Designing an antibody Fv against a YlbF family regulator

The target is a YlbF family regulator from Flexistipes, possibly a single domain of it: MRREAFELKKEITIMEDFAEAEEIKGEIEELEKARNDFDAIYNKLSDEDKAWLNEQFFKWIELYSGNCGSGCGTCGASCG

The starting Fv, numbered sequentially along each chain, was: VH: EVQLVESGGGLVQPGGSLRLSCAASGFSLIRHKTHWVRQAPGKGLEWVASISVYYGRISYADSVKGRFTISADTSKNTAYLQMNSLRAEDTAVYYCARGFVVGMSYWGQGTLVTVSS VL: DIQMTQSPSSLSASVGDRVTITCRASQSVSTDLAWYQQKPGKAPKLLIYSTYFLQSGVPSRFSGSRSGTDFTLTISSLQPEDFATYYCQQYYTSVYTFGQGTKVEIK

Backbone model:
Amino acid sequence: MRREAFELKKEITIMEDFAEAEEIKGEIEELEKARNDFDAIYNKLSDEDKAWLNEQFFKWIELYSGNCGSGCGTCGASCG
Amino acid sequence: EVQLVESGGGLVQPGGSLRLSCAASGFSLIRHKTHWVRQAPGKGLEWVASISVYYGRISYADSVKGRFTISADTSKNTAYLQMNSLRAEDTAVYYCARGFVVGMSYWGQGTLVTVSS
Amino acid sequence: DIQMTQSPSSLSASVGDRVTITCRASQSVSTDLAWYQQKPGKAPKLLIYSTYFLQSGVPSRFSGSRSGTDFTLTISSLQPEDFATYYCQQYYTSVYTFGQGTKVEIK
């Protein structure tokens, strides 16, 4: 379950980024469903698995959000 | 390391103007939202303004709309808050903070703005 | 605008106590809620984002949960360094709002 929660949280974050870009946050039915599914999975995780998820997502979000410099244009790509 | 450094605070008379700067280092401000959040003496936190260069978006609190202007100079990796028509109730410590699709994860030390006769 | 109402406004507790702070949103903010800690004379520090997730370096005694529009910050075993004011904040809309704060005092 912890890997499923991690993959789902990443998908949610990507949808949130898209929704921000289009000014439709809160209007995407898929996002609302994904958030509810995440809550259900999260509430079944042990404290150890919650800690693992927290660490994995922190690593991922730092790479996802911090990879683009000025003029890069693509997140997740190498910026030289 | 990620750092945000505010500057430009000081004493100003009511009706005056002041420009705050938020110099970012350790990341590019293009991808992240930059926020201004203020705290009046002995009071809670109040969001003031935000800018997203990447999405081309700016938002303001109603209390400052029409008087304050947020902007960014990406070549200097610096955000600004231009404050016009200042009032006594604008007296506060002004923080800049960095966010993305998460909360405001990094904050500067704050700069004090005092609006007094 | 979405109003964030915190309770209690202040509390006193002993080291080792379980402390619970609540935050109610006036309408749905989904899971876009953060908790901040602020010590006197310091900038706020992000504790929790996305309702559940601890920011790097935050001790595991802090946790977040929600039921609908009611959000909870829990400190499972209060420590002396947890003396601070705590704020919730929604970032669901582009007009961000903070709760009024909860001051936690250590007996």

All structures and binding effects described here were computed, and none was measured.

The first candidate combined VH L29→N with VL D32→N and was predicted to stabilize the complex. In CDR-H1, the leucine had made no steady contact, whereas asparagine rested against target S65 and hydrogen bonded to its backbone. In CDR-L1, the aspartate had formed salt bridges with target K25 and R35 but sat near the like charge of target E16. Going neutral may have relieved enough repulsion to pay for the lost bridges, though either swap could have driven the gain. Both entered the current lead.

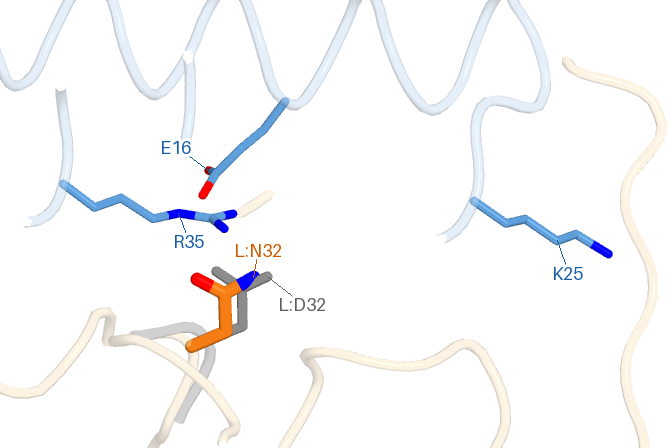
VL D32→N near target E16, K25 and R35, with the old side chain in gray, the new one in orange and target residues in blue. Each close-up shows one of several predicted models, with close polar atoms joined by dashes; the text goes by what most predictions agree on, which may be fewer bonds.

Next came VH R57→Y and VL Y52→W, a pair that was inferior by the score. Tyrosine in CDR-H2 lay against target E20 and E23 but could not replace arginine's salt bridge to E23. Tryptophan in CDR-L2 still covered target F38 and Y42, yet lost the hydrogen bond to D39. Both swaps gave up a polar link to an acidic side chain, a plausible cost.

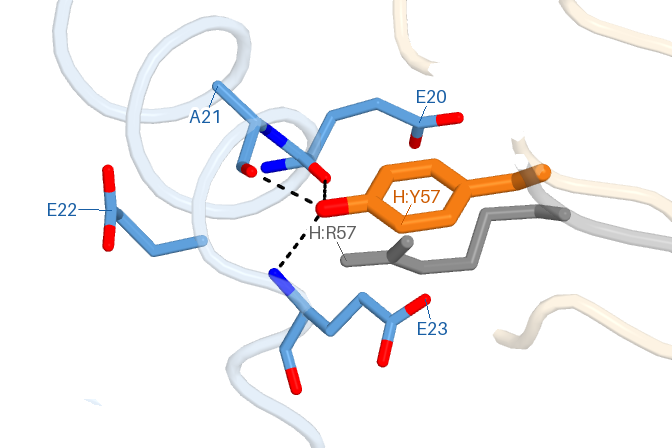
VH R57→Y beside target E20, A21, E22 and E23.

VL Y52→W returned with VL S56→L, and this combination was expected to hurt. Leucine touched target F58 just as serine had, while tryptophan again went without the bond to target D39. That recurring loss suggested a role for the tyrosine hydroxyl.

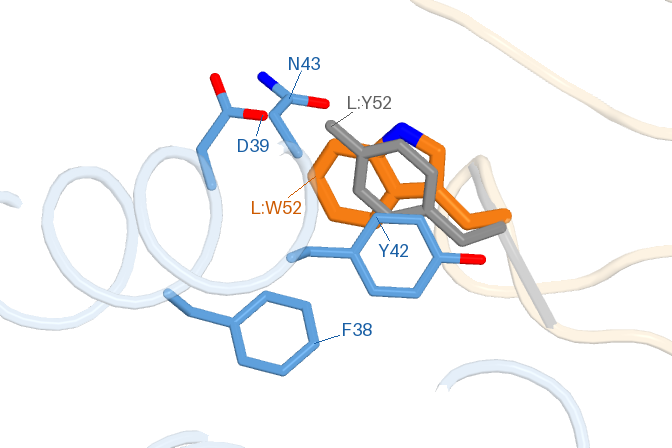
VL Y52→W among target F38, D39, Y42 and N43.

Pairing VL S30→D with VL Y92→I was predicted to diminish binding. The aspartate added a salt bridge to target R35, and position 92 in CDR-L3 only grazed the target before and after. The contacts did not explain the decline.

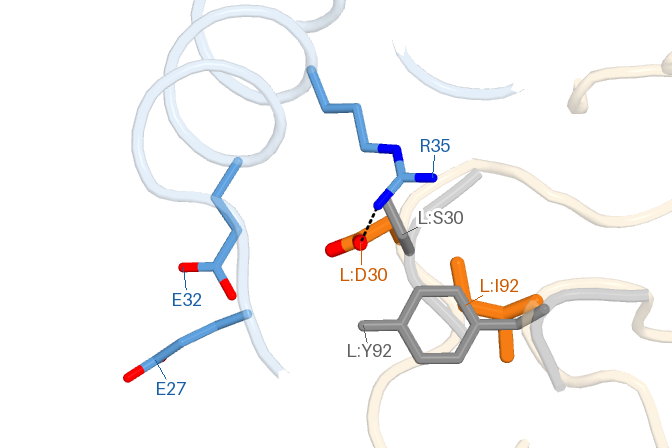
VL S30→D and Y92→I near target E27, E32 and R35.

A candidate carrying VH V102→L and VL T31→S was predicted to boost binding. Valine in CDR-H3 had scarcely reached target I61, but the longer leucine settled against both F57 and I61, a natural match for that hydrophobic surface. Serine turned a faint contact with target D39 into a hydrogen bond. Either could have helped, and both joined the current lead.

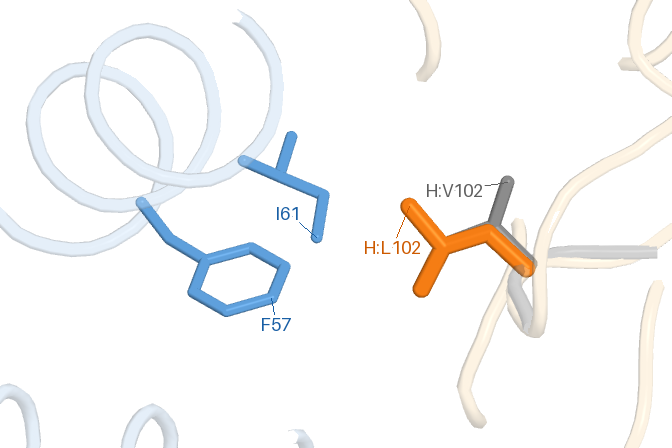
VH V102→L next to target F57 and I61.

With VH F100→R and VL S50→T, the complex was predicted to be strongly destabilized. The CDR-H3 phenylalanine had nestled among target D17, I61, Y64 and S65. Arginine held no steady contact, despite the acid nearby. Threonine touched target K9 without keeping serine's hydrogen bond, and the Fv shifted on the target. Losing the well-seated ring was probably the larger problem.

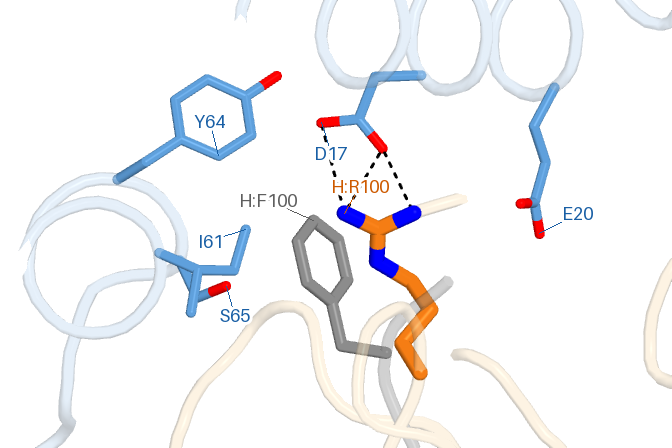
VH F100→R with target D17, E20, I61, Y64 and S65.

Trying VH S52→V alongside VL S56→L left the score essentially unchanged. Valine brushed target E20, where serine had no lasting contact, and leucine again simply preserved the contact with target F58. Neither was kept. This made VL Y52→W the likelier culprit in its earlier pairing with that leucine.

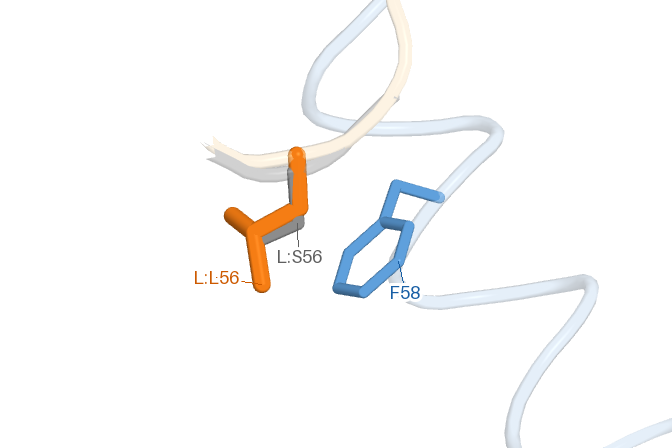
VL S56→L beside target F58.

The combination of VH S28→A, VH Y55→W and VL Y92→I was superior by the score. Tryptophan in CDR-H2 gave up a hydrogen bond to target D17, but its broader ring reached F18 as well as E20 and A21. VH R31 and V101 also came to rest on target D17. Alanine lightly touched target G66 and N67, and isoleucine lost a hydrogen bond that tyrosine had made to target E32 in the current lead. The wider aromatic contact was an appealing explanation, although it was not tested alone. All three swaps were carried forward.

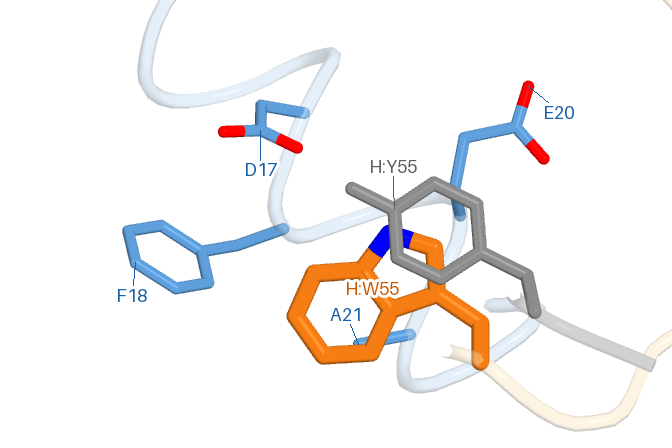
VH Y55→W with target D17, F18, E20 and A21.

VH F100→I together with VL Y49→G was expected to hurt badly. Isoleucine retained only target S65 from the ring's former neighbors, and glycine removed the framework tyrosine's contact with target F57. Both changes stripped aromatic surface from the same target helix, and hydrophobicity alone appeared insufficient at VH 100.

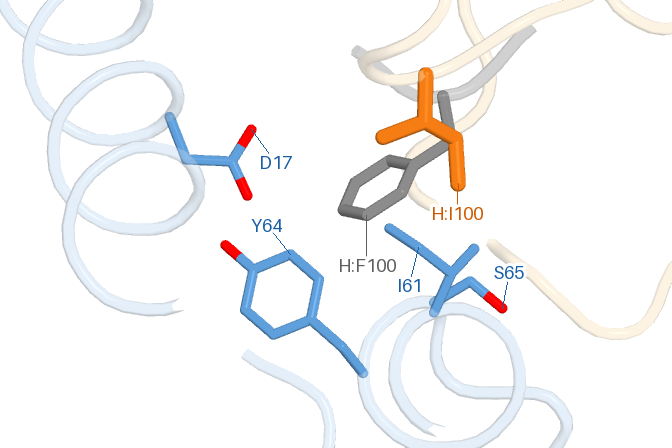
VH F100→I with target D17, I61, Y64 and S65.

Introducing VL N32→E and VL F53→D was predicted to diminish binding sharply. Asparagine had by now formed a hydrogen bond to target E16, and glutamate replaced it with a clash of like charges, while bridging to target R35. The CDR-L2 phenylalanine had been surrounded by target K9, F38, L53, N54 and F57, but aspartate made only a salt bridge to K9. The Fv also moved. The new charge pairs seemed a poor trade for filling a largely nonpolar pocket.

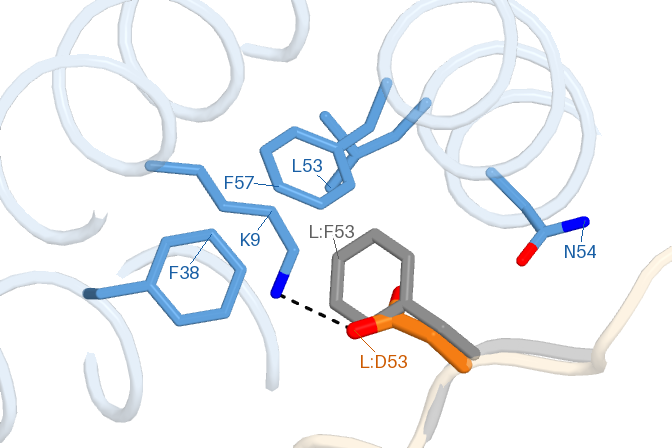
VL F53→D among target K9, F38, L53, N54 and F57.

Another candidate, the reversion VH A28→S plus VL Y49→F, proved inferior by the score. Serine remained at the fringe near target G66, and phenylalanine kept target F57 while adding F58. Those contacts offered no clear reason. Elsewhere, VH R31 eased away from target D17 and VH W55 from target E20, which may have contributed.

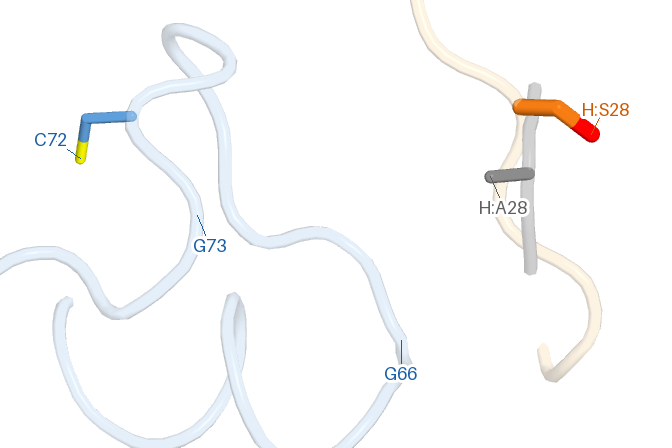
VH A28→S near target G66, C72 and G73.

The swaps VL Y49→K and VL Y52→L were predicted to destabilize the complex severely. Lysine left target F57 and merely skimmed F58. Leucine held on to target Y42 but lost F38 and the hydrogen bond to D39. Flat rings probably cover this aromatic stretch of the target better than flexible or branched chains do.

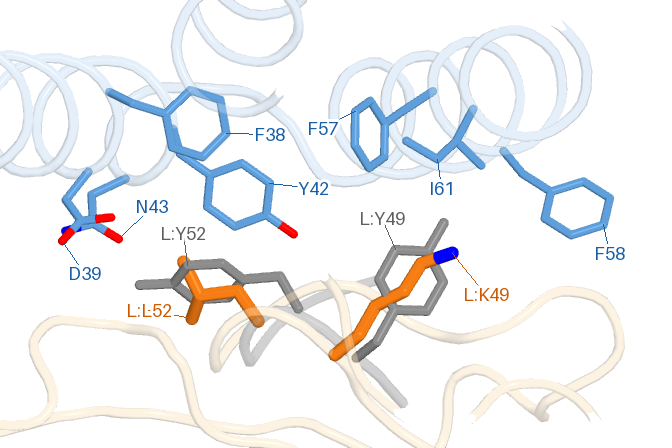
VL Y49→K and Y52→L with target F38, D39, Y42, N43, F57, F58 and I61.

Changing VL S30→T, VL S50→G and VL Y52→F at once was expected to hurt. Threonine made firmer contact with target R35, and phenylalanine preserved the packing on target F38 and Y42. However, removing the hydroxyls at 50 and 52 erased the hydrogen bonds to target K9 and D39, which likely outweighed the added contact.

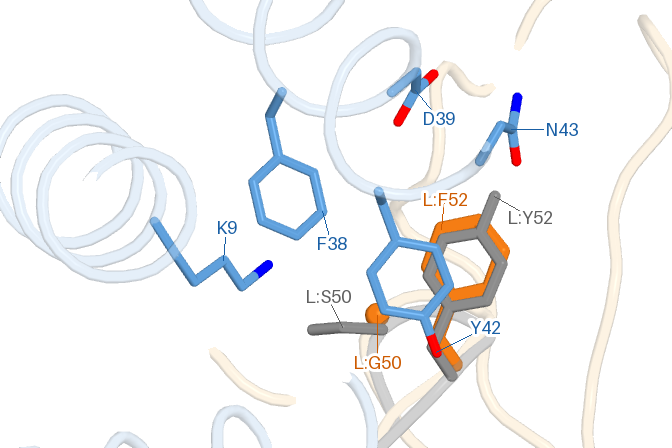
VL S50→G and Y52→F with target K9, F38, D39, Y42 and N43.

For VH G26→M, VH F100→W and VL Y49→N, the prediction was diminished binding. Position 26 stayed clear of the target. Tryptophan kept all the phenylalanine's partners, reached target T13 and hydrogen bonded to target D17, while asparagine abandoned target F57. That loss may have masked a tolerable tryptophan, but the effects could not be separated.

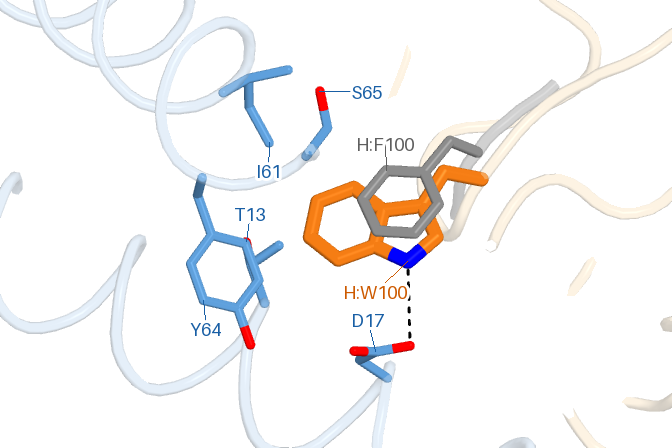
VH F100→W among target T13, D17, I61, Y64 and S65.

The set VH N29→D, VH R57→K and VL S31→G came out about level by the score. Aspartate lost the bond to the backbone of target S65. Lysine still touched target E23, but without arginine's salt bridge or its bond to the backbone of target A21. Glycine exchanged a faint contact with target D39 for one with R35. The Fv shifted, and new hydrogen bonds from VH R31 to the backbone of target Y64 and from VL S30 to target E32 may have compensated. The current lead stayed.

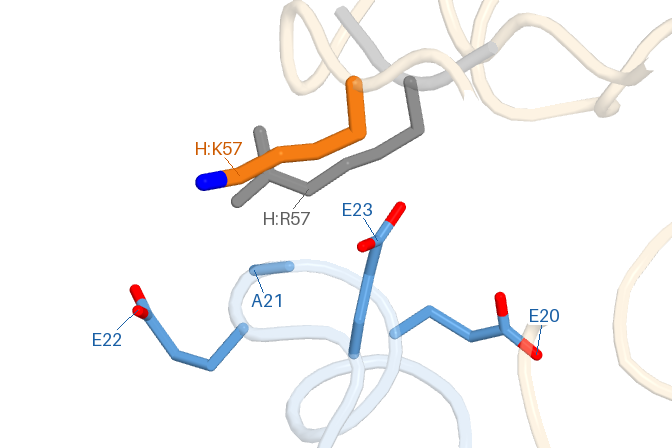
VH R57→K beside target E20, A21, E22 and E23.

Combining VH G26→L with VL N32→Y was predicted to destabilize the complex. Leucine found no target partner. Tyrosine kept the hydrogen bond to target E16 and pressed against E16, K25 and R35, yet VH W55 lost target F18 and VH R31 loosened on target D17. The bulky ring may have disturbed the wider fit, or the CDR-H1 loop may have needed its glycine.

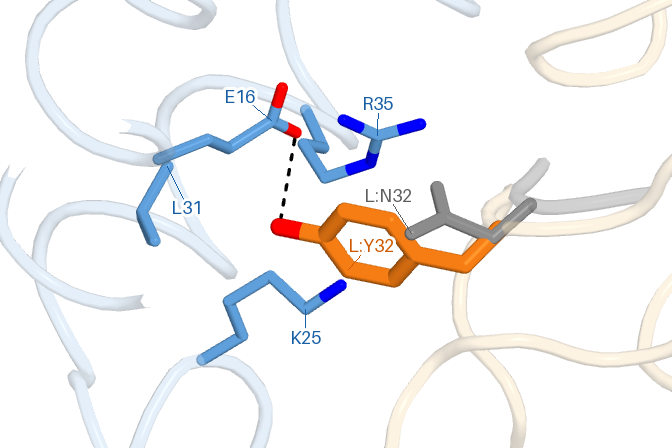
VL N32→Y with target E16, K25, L31 and R35.

The best design overall carried VH S28→A, L29→N, Y55→W and V102→L, along with VL T31→S, D32→N and Y92→I. It was far superior to the start by the score, with a confidently predicted interface.

Its sequence was: VH: EVQLVESGGGLVQPGGSLRLSCAASGFANIRHKTHWVRQAPGKGLEWVASISVYWGRISYADSVKGRFTISADTSKNTAYLQMNSLRAEDTAVYYCARGFVLGMSYWGQGTLVTVSS VL: DIQMTQSPSSLSASVGDRVTITCRASQSVSSNLAWYQQKPGKAPKLLIYSTYFLQSGVPSRFSGSRSGTDFTLTISSLQPEDFATYYCQQYITSVYTFGQGTKVEIK

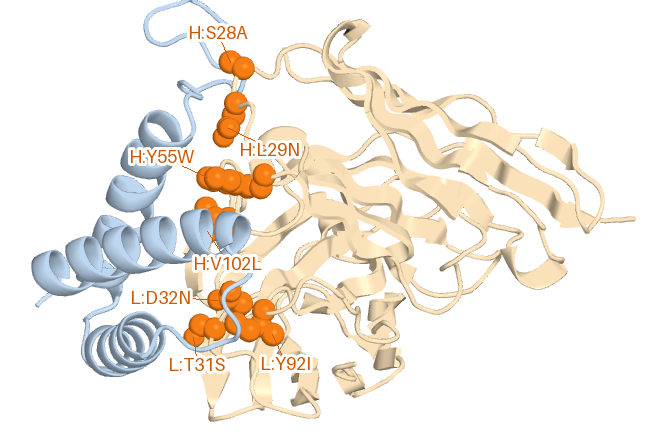
The final complex, with the target in pale blue, the Fv in pale orange and side chains that differ from the start as orange spheres.

For this target, the predictions favor an aromatic core. VH F100 covers target I61 and Y64, VL F53 fills the pocket by target F38, L53 and F57, and VL Y49 lies on target F57. VL Y52 supplies both a ring for target F38 and Y42 and a hydroxyl for D39. The improved designs extended this nonpolar surface with leucine at VH 102 and tryptophan at VH 55.

Around that core, the favored design sets positive side chains against the target's acids: VH R31 with D17, VH K33 with E20, VH R57 with E23 and VL R66 with D39. Of these, only VH 57 was varied, and its salt bridge could be lost at little predicted cost in one setting. Small neutral polar residues suit VH 29 by target S65, VL 32 by target E16 and VL 50 by target K9.

Since the swaps came in groups, these preferences are inferences. The predictions argue against replacing core rings with small, branched or charged side chains, placing an acid beside target E16, or giving up the hydroxyls at VL 50 and 52. Extra bulk or a new salt bridge did not reliably improve predicted binding.